The target is a DUF3618 domain-containing protein from Streptomycetaceae.

Target sequence: MVDAVGEAERQVRENALPKARDSARERVPEKEEAALLGALAGLVESIGELAGAVGGRVTNRGTARTYTGAGRRLRSEAGNLRGDEDETAARSR

Starting minibinder: SEEEEAEELKQRLLEEIKKLLDGALEKVREILRMIKEGASLEAILSAMRELAKILIKIAELADEAFS

Predicted complex (target, then binder):
């Protein structure tokens, strides 16, 4: 549960932030846009996994569905972001 | 009773987690808008750092609620 959170934070810190500082003088080019969409998708996916894990520990079924429902919506949004990443990467070719 | 107090704390933690999940969804939409509208890279990365902090807080509260 918490190890997926640490990995997502580390990926943002180690991958996205250094790239940002290297390109500070211009608006985001399409190649960097794809990388940002991928990083965002990873964070959203981790949050969705965490919401699902919370729902799996909740004994009240109505309350559990609130969290598993949020988890499913977040994982769907991550899939949409990955699709956007792929489209953006294709355009930058 | 001790059991009632523990259950009340767990429910408060779960409500906080629900609020944080709603905030996370709002932040995701904000970040996506920033990317599509061409906001500065520094602004986008700052917002993503805020989202990562929400993720960490949810994990901490979940750990406490189910420890």
């Amino acid at each position: 549960m918490v190890d997926a959170v640490g990995e997502a934070e580390r990926q943002v810190r180690e991958n996205a932030l250094p790239k940002a500082r290297d390109s500070a003088r211009e608006r985001v080019p399409e190649k960097e846009e794809a990388a940002l969409l991928g990083a965002l998708a990873g964070l959203v996916e981790s949050i969705g996994e965490l919401a699902g894990a919370v729902g799996g520990r909740v004994t009240n079924r109505g309350t559990a569905r609130t969290y598993t429902g949020a988890g499913r919506r977040l994982r769907s949004e991550a899939g949409n972001l990955r699709g956007d990443e792929d489209e953006t990467a294709a355009r930058s070719r | 009773s001790e059991e009632e107090e523990a259950e009340e704390l767990k429910q408060r933690l779960l409500e906080e987690i629900k609020k944080l999940l709603d905030g996370a969804l709002e932040k995701v939409r904000e970040i996506l808008r920033m990317i599509k509208e061409g906001a500065s890279l520094e602004a986008i990365l700052s917002a993503m750092r805020e989202l990562a902090k929400i993720l960490i807080k949810i994990a901490e509260l979940a750990d406490e609620a189910f420890s």

Nothing here is measured in the lab; structures and outcomes alike are computed predictions.

## Step 1: Position 21

The binder swap p.Leu21Met underperforms the starting design, our baseline, by a wide margin in silico. Leu21, in the binder's first helix, rests against target Ala51 and Tyr67. Methionine is also hydrophobic, but longer and more flexible, so the site may prefer leucine's compact shape. That is only an inference, since the variant has no reliable modelled position on the target.

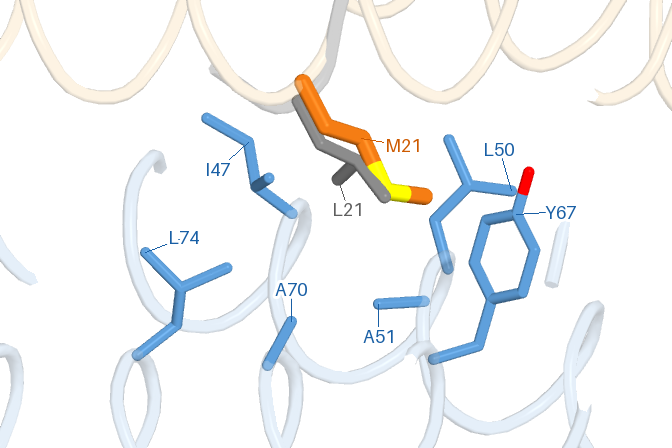
Binder p.Leu21Met, with the old side chain gray, the new one orange and target residues, including Ala51, Tyr67 and Ala70, blue. These views use one predicted model apiece and draw its polar contacts as dashes; the discussion ignores those that don't recur across predictions.

## Step 2: Position 14

With p.Leu14Met, the binder underperforms in silico, so the baseline stands. Leu14, earlier in the first helix, contacts target Val58 and Tyr67, and its backbone hydrogen-bonds to that tyrosine. Methionine offers the same backbone, which points to side-chain fit as the cause, though the new complex is too uncertain to confirm it.

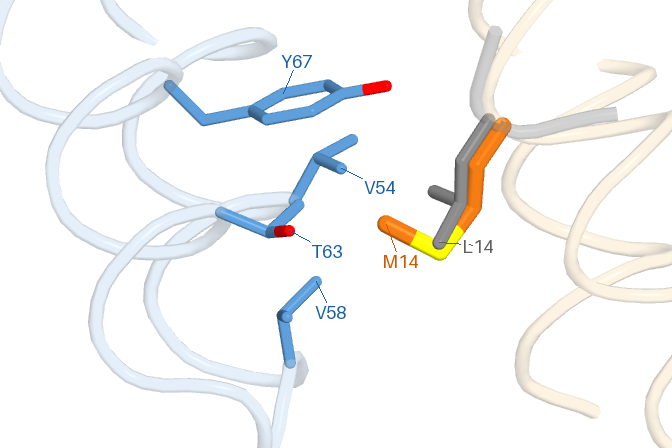
Binder p.Leu14Met beside target Val54, Val58, Thr63 and Tyr67.

## Step 3: Position 48

The swap p.Met48Trp heavily underperforms in silico and is dropped. From the binder's second helix, Met48 lies against target Ala39, Leu40 and Leu43. A flexible methionine can mould itself to this hydrophobic patch, whereas a rigid indole may be too bulky. No dependable pose emerges to show an actual clash.

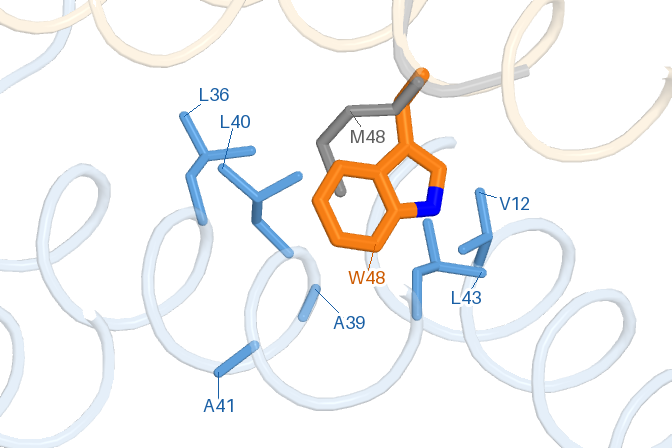
Binder p.Met48Trp laid onto the earlier design's pose, near target Ala39, Leu40 and Leu43.

## Step 4: Positions 15 and 36

Together, p.Glu15Tyr and p.Lys36Tyr underperform sharply in silico, and neither is kept. In the first helix, binder Glu15 only grazes target Tyr67, while binder Lys36 forms salt bridges with target Glu33 and Asp84. Tyrosine cannot supply that positive charge. This is a plausible cost, but the variant's placement is unreliable and either swap could be responsible.

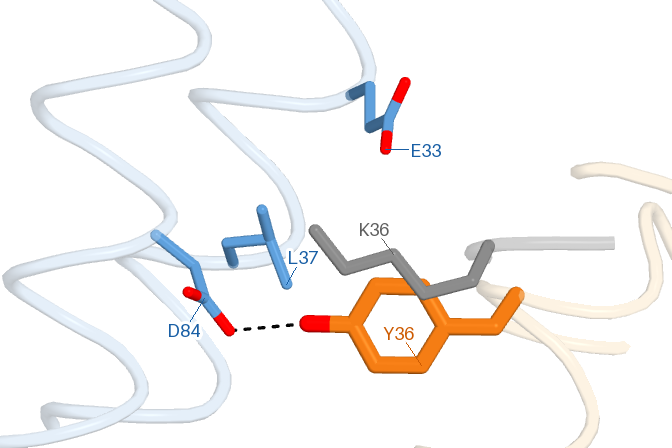
Binder p.Lys36Tyr with target Glu33, Leu37 and Asp84.

## Step 5: Positions 15 and 45

The pair p.Glu15Gln and p.Leu45Val underperforms in silico and is set aside. Binder Gln15 skims target Tyr67 as the glutamate does. In the second helix, Val45 keeps leucine's contact with target Leu17 and adds target Ala16 and Ala20. Elsewhere, binder Leu41 gains target Ser23, and binder Lys36 loses its salt bridge to target Glu33. These mixed changes offer no clear explanation.

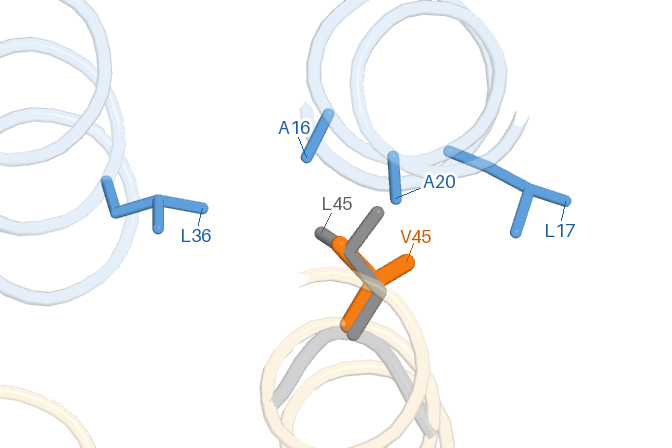
Binder p.Leu45Val among target Ala16, Leu17, Ala20 and Leu36.

## Step 6: Positions 18 and 66

A variant carrying p.Lys18Leu and p.Phe66Trp greatly underperforms in silico and goes no further. Binder Lys18 lies along target Thr66 and Tyr67. Phe66, at the end of the binder's second helix, covers target Val54 and Arg57, with a backbone hydrogen bond to the arginine. Losing lysine's reach or enlarging the ring could disturb this end of the interface, but the variant's contacts are too uncertain to read.

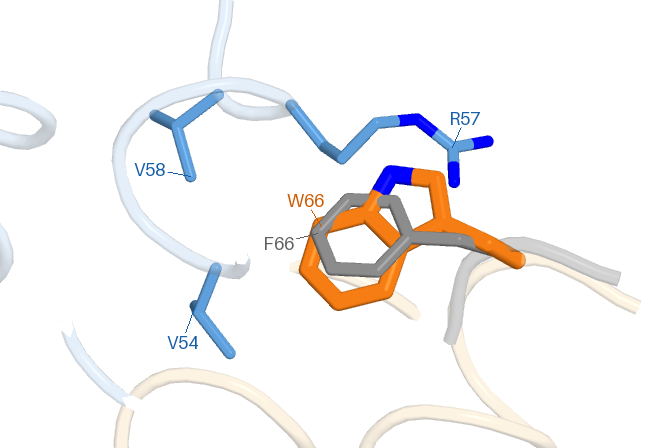
Binder p.Phe66Trp superimposed on the earlier design's pose, with target Val54, Arg57 and Val58.

## Step 7: Position 55

On its own, p.Leu55Val underperforms in silico, leaving the baseline unchanged. Leu55, midway along the binder's second helix, touches target Val5, Ser46 and Ile47, and valine lets go of the serine. Binder Ala62 gains target Met1, while binder Lys36 loses its bridge to target Glu33. Valine branches right beside the backbone, a shape that may sit awkwardly at this helical position.

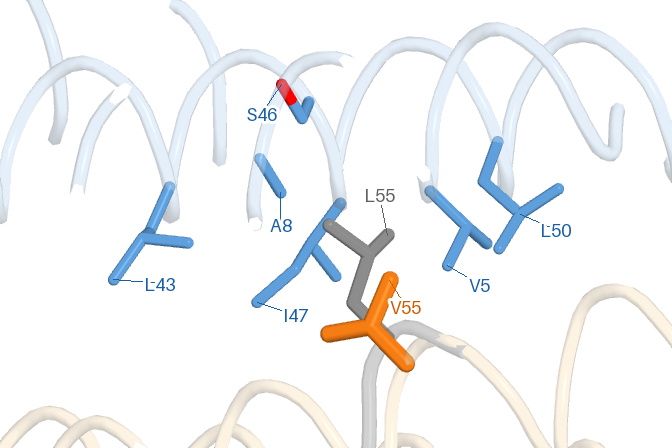
Binder p.Leu55Val next to target Val5, Ser46 and Ile47.

## Step 8: Positions 38 and 45

Combining p.Gly38Asp with p.Leu45Ala gives a design that underperforms badly in silico and is discarded. Gly38, in the loop between the binder's helices, just brushes target Arg27, and binder Leu45 leans on target Leu17. Aspartate might pair with the arginine but could also strain the turn, while alanine gives up hydrophobic surface. Without a trustworthy pose, the cause stays open.

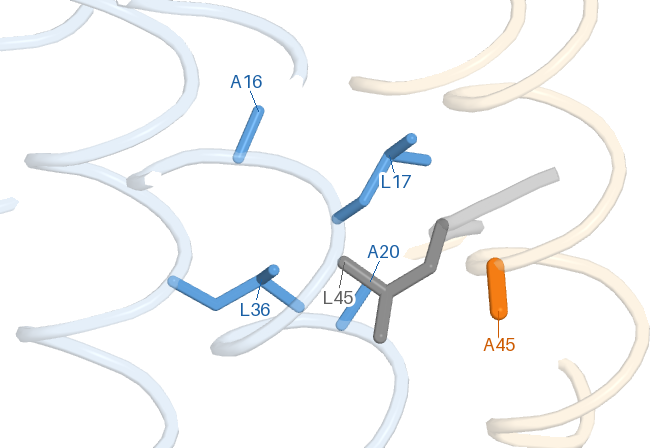
Binder p.Leu45Ala opposite target Ala16, Leu17 and Ala20.

## Step 9: Position 58

In silico, p.Ile58Lys underperforms by a long way, so isoleucine stays. This second-helix residue makes a hydrophobic contact with target Leu50. Lysine would bring a charge to that nonpolar surface, probably at a cost in lost hydration, although the variant cannot be placed with confidence.

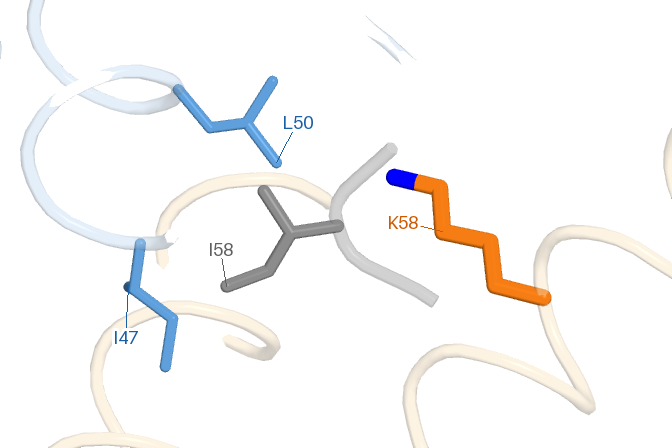
Binder p.Ile58Lys laid onto the earlier design's pose, beside target Ile47 and Leu50.

## Step 10: Position 32

The swap p.Leu32Gly outperforms the baseline by a wide margin in silico, and this variant becomes the new baseline. Leu32, in the binder's first helix, presses against target Leu81; glycine only skims target Leu40 and Leu81.

The gains appear along the helix. Binder Leu25 now contacts target Glu77, binder Arg29 forms a salt bridge with that same glutamate, and binder Leu21 trades target Tyr67 for Ala70. Glycine usually destabilizes a helix, so I infer that removing the bulk lets this one seat well enough to compensate. Binder Lys36 loses its bridge to target Glu33 here too, suggesting that this pairing is dispensable.

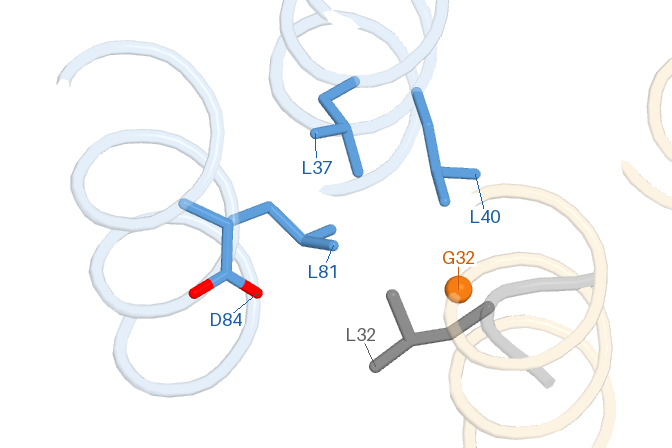
Binder p.Leu32Gly with target Leu37, Leu40, Leu81 and Asp84.

## Step 11: Positions 14, 18 and 31

The trio p.Leu14Tyr, p.Lys18Pro and p.Ile31Phe strongly underperforms the Gly32 baseline in silico and is dropped. Binder Tyr14 meets target Thr63, giving up target Val58 and Tyr67, hydrogen bond included. Binder Pro18 keeps target Tyr67 but loses Thr66, while binder Phe31 extends from target Leu40 to Leu37 and Leu81. Proline may distort the first helix, but its share of the loss cannot be isolated.

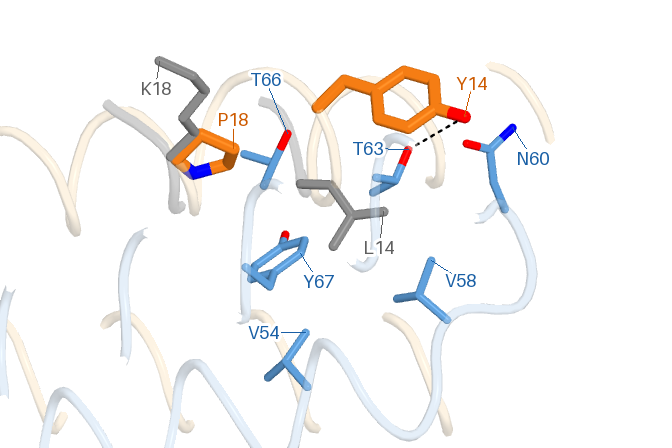
Binder p.Leu14Tyr and p.Lys18Pro near target Val58, Thr63, Thr66 and Tyr67.

## Step 12: Positions 28 and 55

With p.Val28Trp and p.Leu55Thr, the design underperforms severely in silico, and the baseline holds. Binder Val28, in the first helix, sits against target Val44, and binder Leu55 now contacts target Ala8, Ser46, Ile47 and Leu50. Tryptophan could wedge the partners apart, and threonine shares valine's branching while adding polarity. Both ideas are conjecture, as the predicted complex is unreliable.

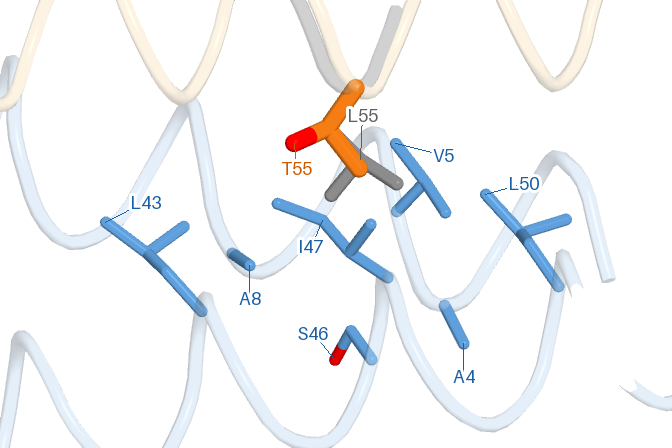
Binder p.Leu55Thr among target Ala8, Ser46, Ile47 and Leu50.

## Step 13: Positions 18 and 21

Paired, p.Lys18Phe and p.Leu21Lys greatly underperform in silico; neither carries forward. In the baseline, binder Lys18 touches target Thr66 and Tyr67, and binder Leu21 touches target Ala51 and Ala70. Those alanines offer nothing to balance a lysine's charge, and phenylalanine may crowd the tyrosine. There is no credible pose to distinguish the possibilities.

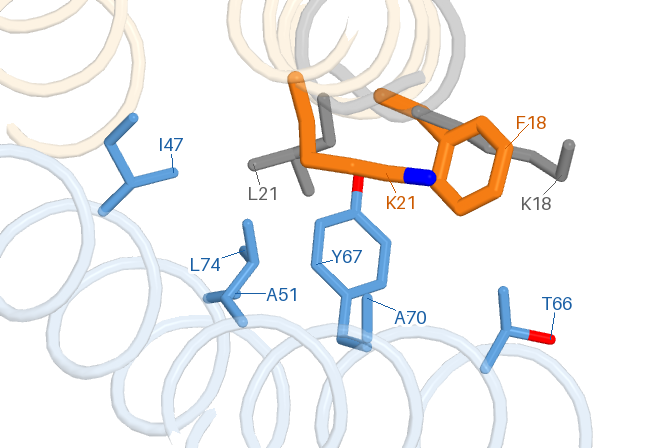
Binder p.Leu21Lys and p.Lys18Phe with target Ala51, Thr66, Tyr67 and Ala70.

## Step 14: Position 63

The single swap p.Asp63Val underperforms in silico and is not kept. Asp63, late in the binder's second helix, has only a glancing contact with target Met1, and valine makes no consistent contact. The interface does not explain the loss; perhaps this position simply suits a polar residue.

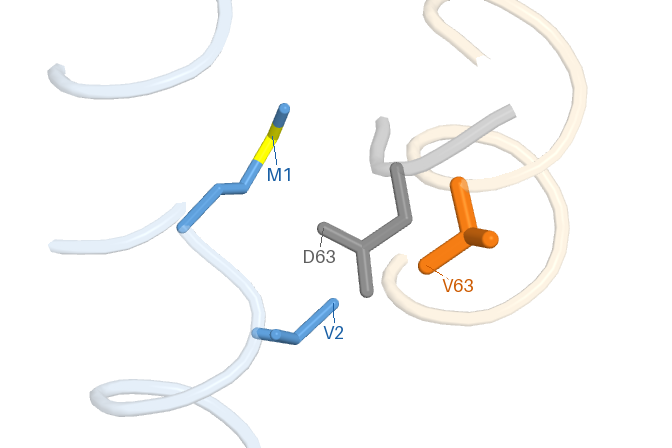
Binder p.Asp63Val near target Met1 and Val2.

## Step 15: Positions 17, 29 and 36

Taken together, p.Ile17Asn, p.Arg29Trp and p.Lys36Ile heavily underperform in silico, so the baseline stands. Binder Asn17 retains just a trace of isoleucine's contact with target Tyr67. Binder Trp29 merely grazes target Glu77, and binder Ile36 leaves target Asp84, so both salt bridges disappear. Lost charge pairing and reduced hydrophobic packing could each contribute.

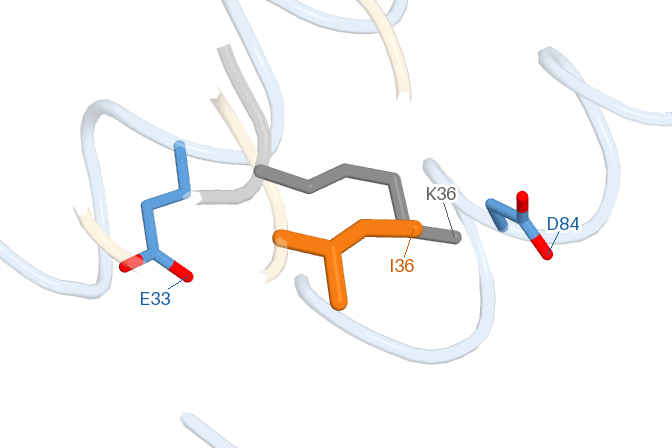
Binder p.Lys36Ile opposite target Glu33 and Asp84.

## Step 16: Positions 21, 35 and 36

The set p.Leu21Pro, p.Ile35Phe and p.Lys36His underperforms steeply in silico and is discarded. Binder Pro21 keeps target Ala70 but exchanges Ala51 for Tyr67. Binder Phe35 retains isoleucine's contacts with target Glu33, Leu36 and Leu37, while the mostly neutral binder His36 loses target Asp84. The whole binder shifts, and its Leu14 comes away from target Tyr67. A proline-distorted helix and the missing salt bridge are both plausible causes.

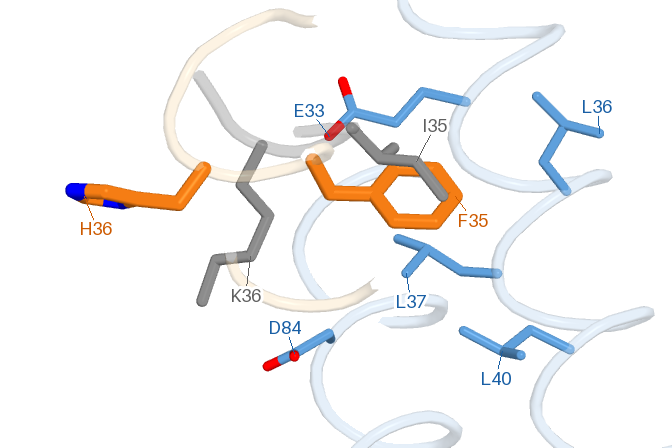
Binder p.Ile35Phe and p.Lys36His beside target Glu33, Leu36, Leu37 and Asp84.

## Step 17: Positions 38, 55 and 59

In silico, p.Gly38Gln, p.Leu55Val and p.Ala59Phe together underperform by a large margin, and none is kept. Binder Gln38 hydrogen-bonds to target Arg27, and binder Phe59 spreads over target Met1, Val2 and Leu50. Binder Val55, however, holds only target Val5 and Ile47, and binder Leu21 loses target Ala70. Valine is already unfavorable alone in step 7 and may contribute, but the contacts do not account for so large a loss.

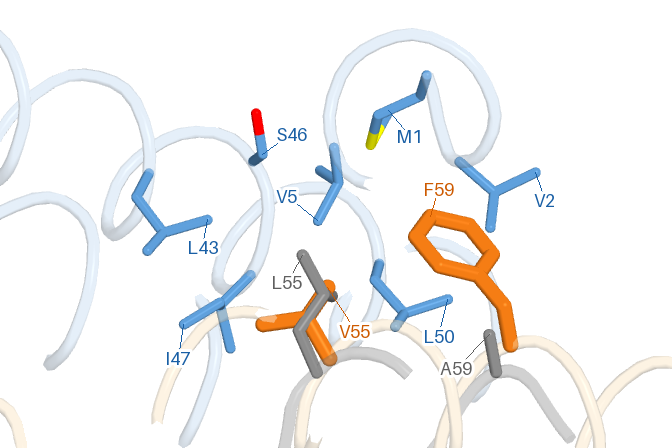
Binder p.Leu55Val and p.Ala59Phe with target Met1, Val2, Val5, Ile47 and Leu50.

## Step 18: Positions 15, 55 and 59

The combination of p.Glu15Ala, p.Leu55Gly and p.Ala59Tyr outperforms in silico, and all three join the baseline. Binder Ala15 remains marginal to target Tyr67. Binder Gly55 gives up most of leucine's packing, while Tyr59, a helical turn away, engages target Val2 and Leu50, where alanine makes little contact. Binder Glu42 gains a salt bridge to target Arg21, but it also does so in step 17. Removing bulk at 55 may let the helix settle with a ring at 59, though no swap is tested alone.

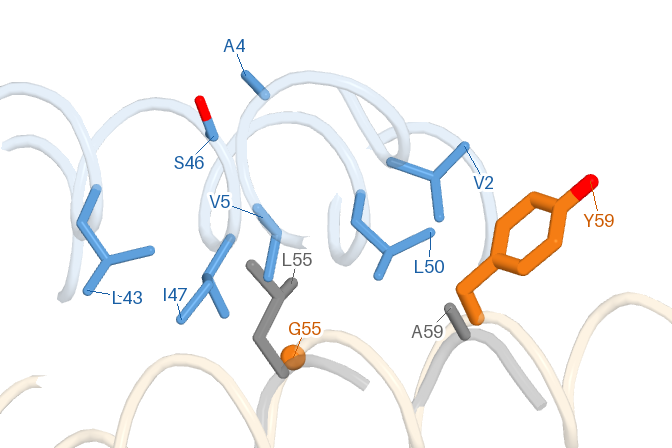
Binder p.Leu55Gly and p.Ala59Tyr with target Val2, Val5, Ile47 and Leu50.

## Step 19: Positions 28 and 56

With p.Val28Ala and p.Ile56Asp, the binder outperforms the baseline in silico, and both swaps are kept. Binder Ala28 still touches target Val44 despite its smaller size. In the second helix, Ile56 contacts target Gly6 and Glu9, whereas Asp56 meets target Met1 and hydrogen-bonds to its backbone. Binder Ala24 regains target Ile47, and the bridge from binder Glu42 to target Arg21 goes. Closer seating of the first helix, the new polar contact, or both may underlie the gain.

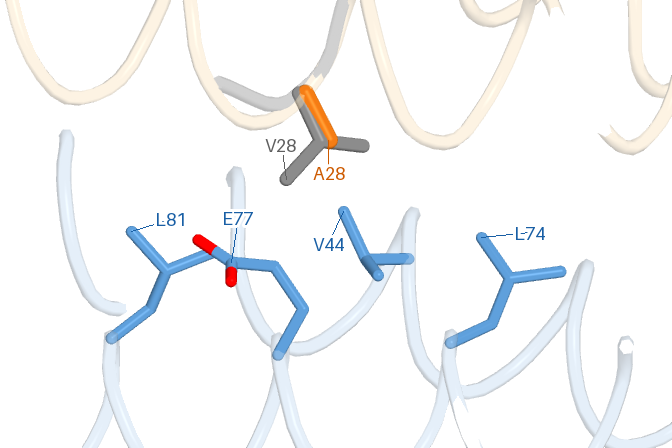
Binder p.Val28Ala among target Val44, Leu74, Glu77 and Leu81.

## The resulting design

The best design is that of step 19, carrying p.Glu15Ala, p.Val28Ala, p.Leu32Gly, p.Leu55Gly, p.Ile56Asp and p.Ala59Tyr. It far outperforms the start in silico, and its interface is predicted with confidence.

Final sequence: SEEEEAEELKQRLLAEIKKLLDGALEKAREIGRMIKEGASLEAILSAMRELAKIGDKIYELADEAFS

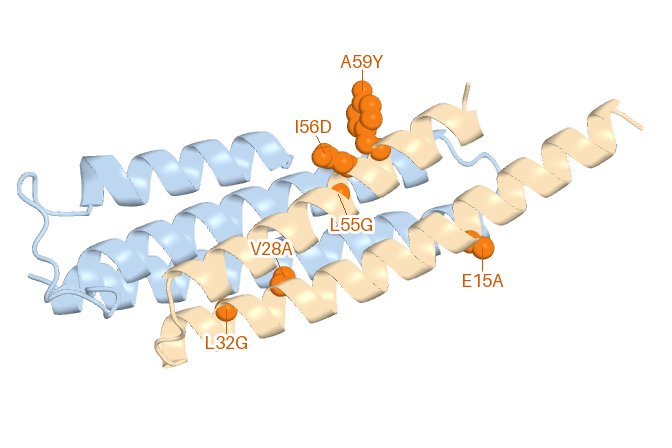
The whole final complex, with the target pale blue, the binder pale orange and side chains that differ from the start as orange spheres.

## What this target wants

The predictions favor a hydrophobic face spanning both binder helices. On the first, Leu14, Ile17 and the long chain of Lys18 gather around target Tyr67, Leu21 meets target Ala51 and Ala70, and Ile31 and Ile35 cover target Leu40. On the second, flexible Met48 also reaches target Leu40, Ile58 rests on target Leu50, and Phe66 lies against target Val54 and Arg57. Positive side chains appear useful at binder positions 29 and 36, opposite target Glu77 and Asp84.

Within that face, the predictions favor less bulk at selected binder positions. Gly32 is the clearest case. Ala28 with Asp56, and Gly55 with Tyr59 and Ala15, are supported only as combinations, and the latter also stands against simply shortening Leu55 to valine, which underperforms.

Single swaps also argue against methionine at binder positions 14 or 21, tryptophan at 48, lysine at 58 and valine at 63. Combined swaps suggest, less firmly, avoiding proline in the first helix, a large ring at 28, charge at 21 and the loss of the basic residues at 29 and 36.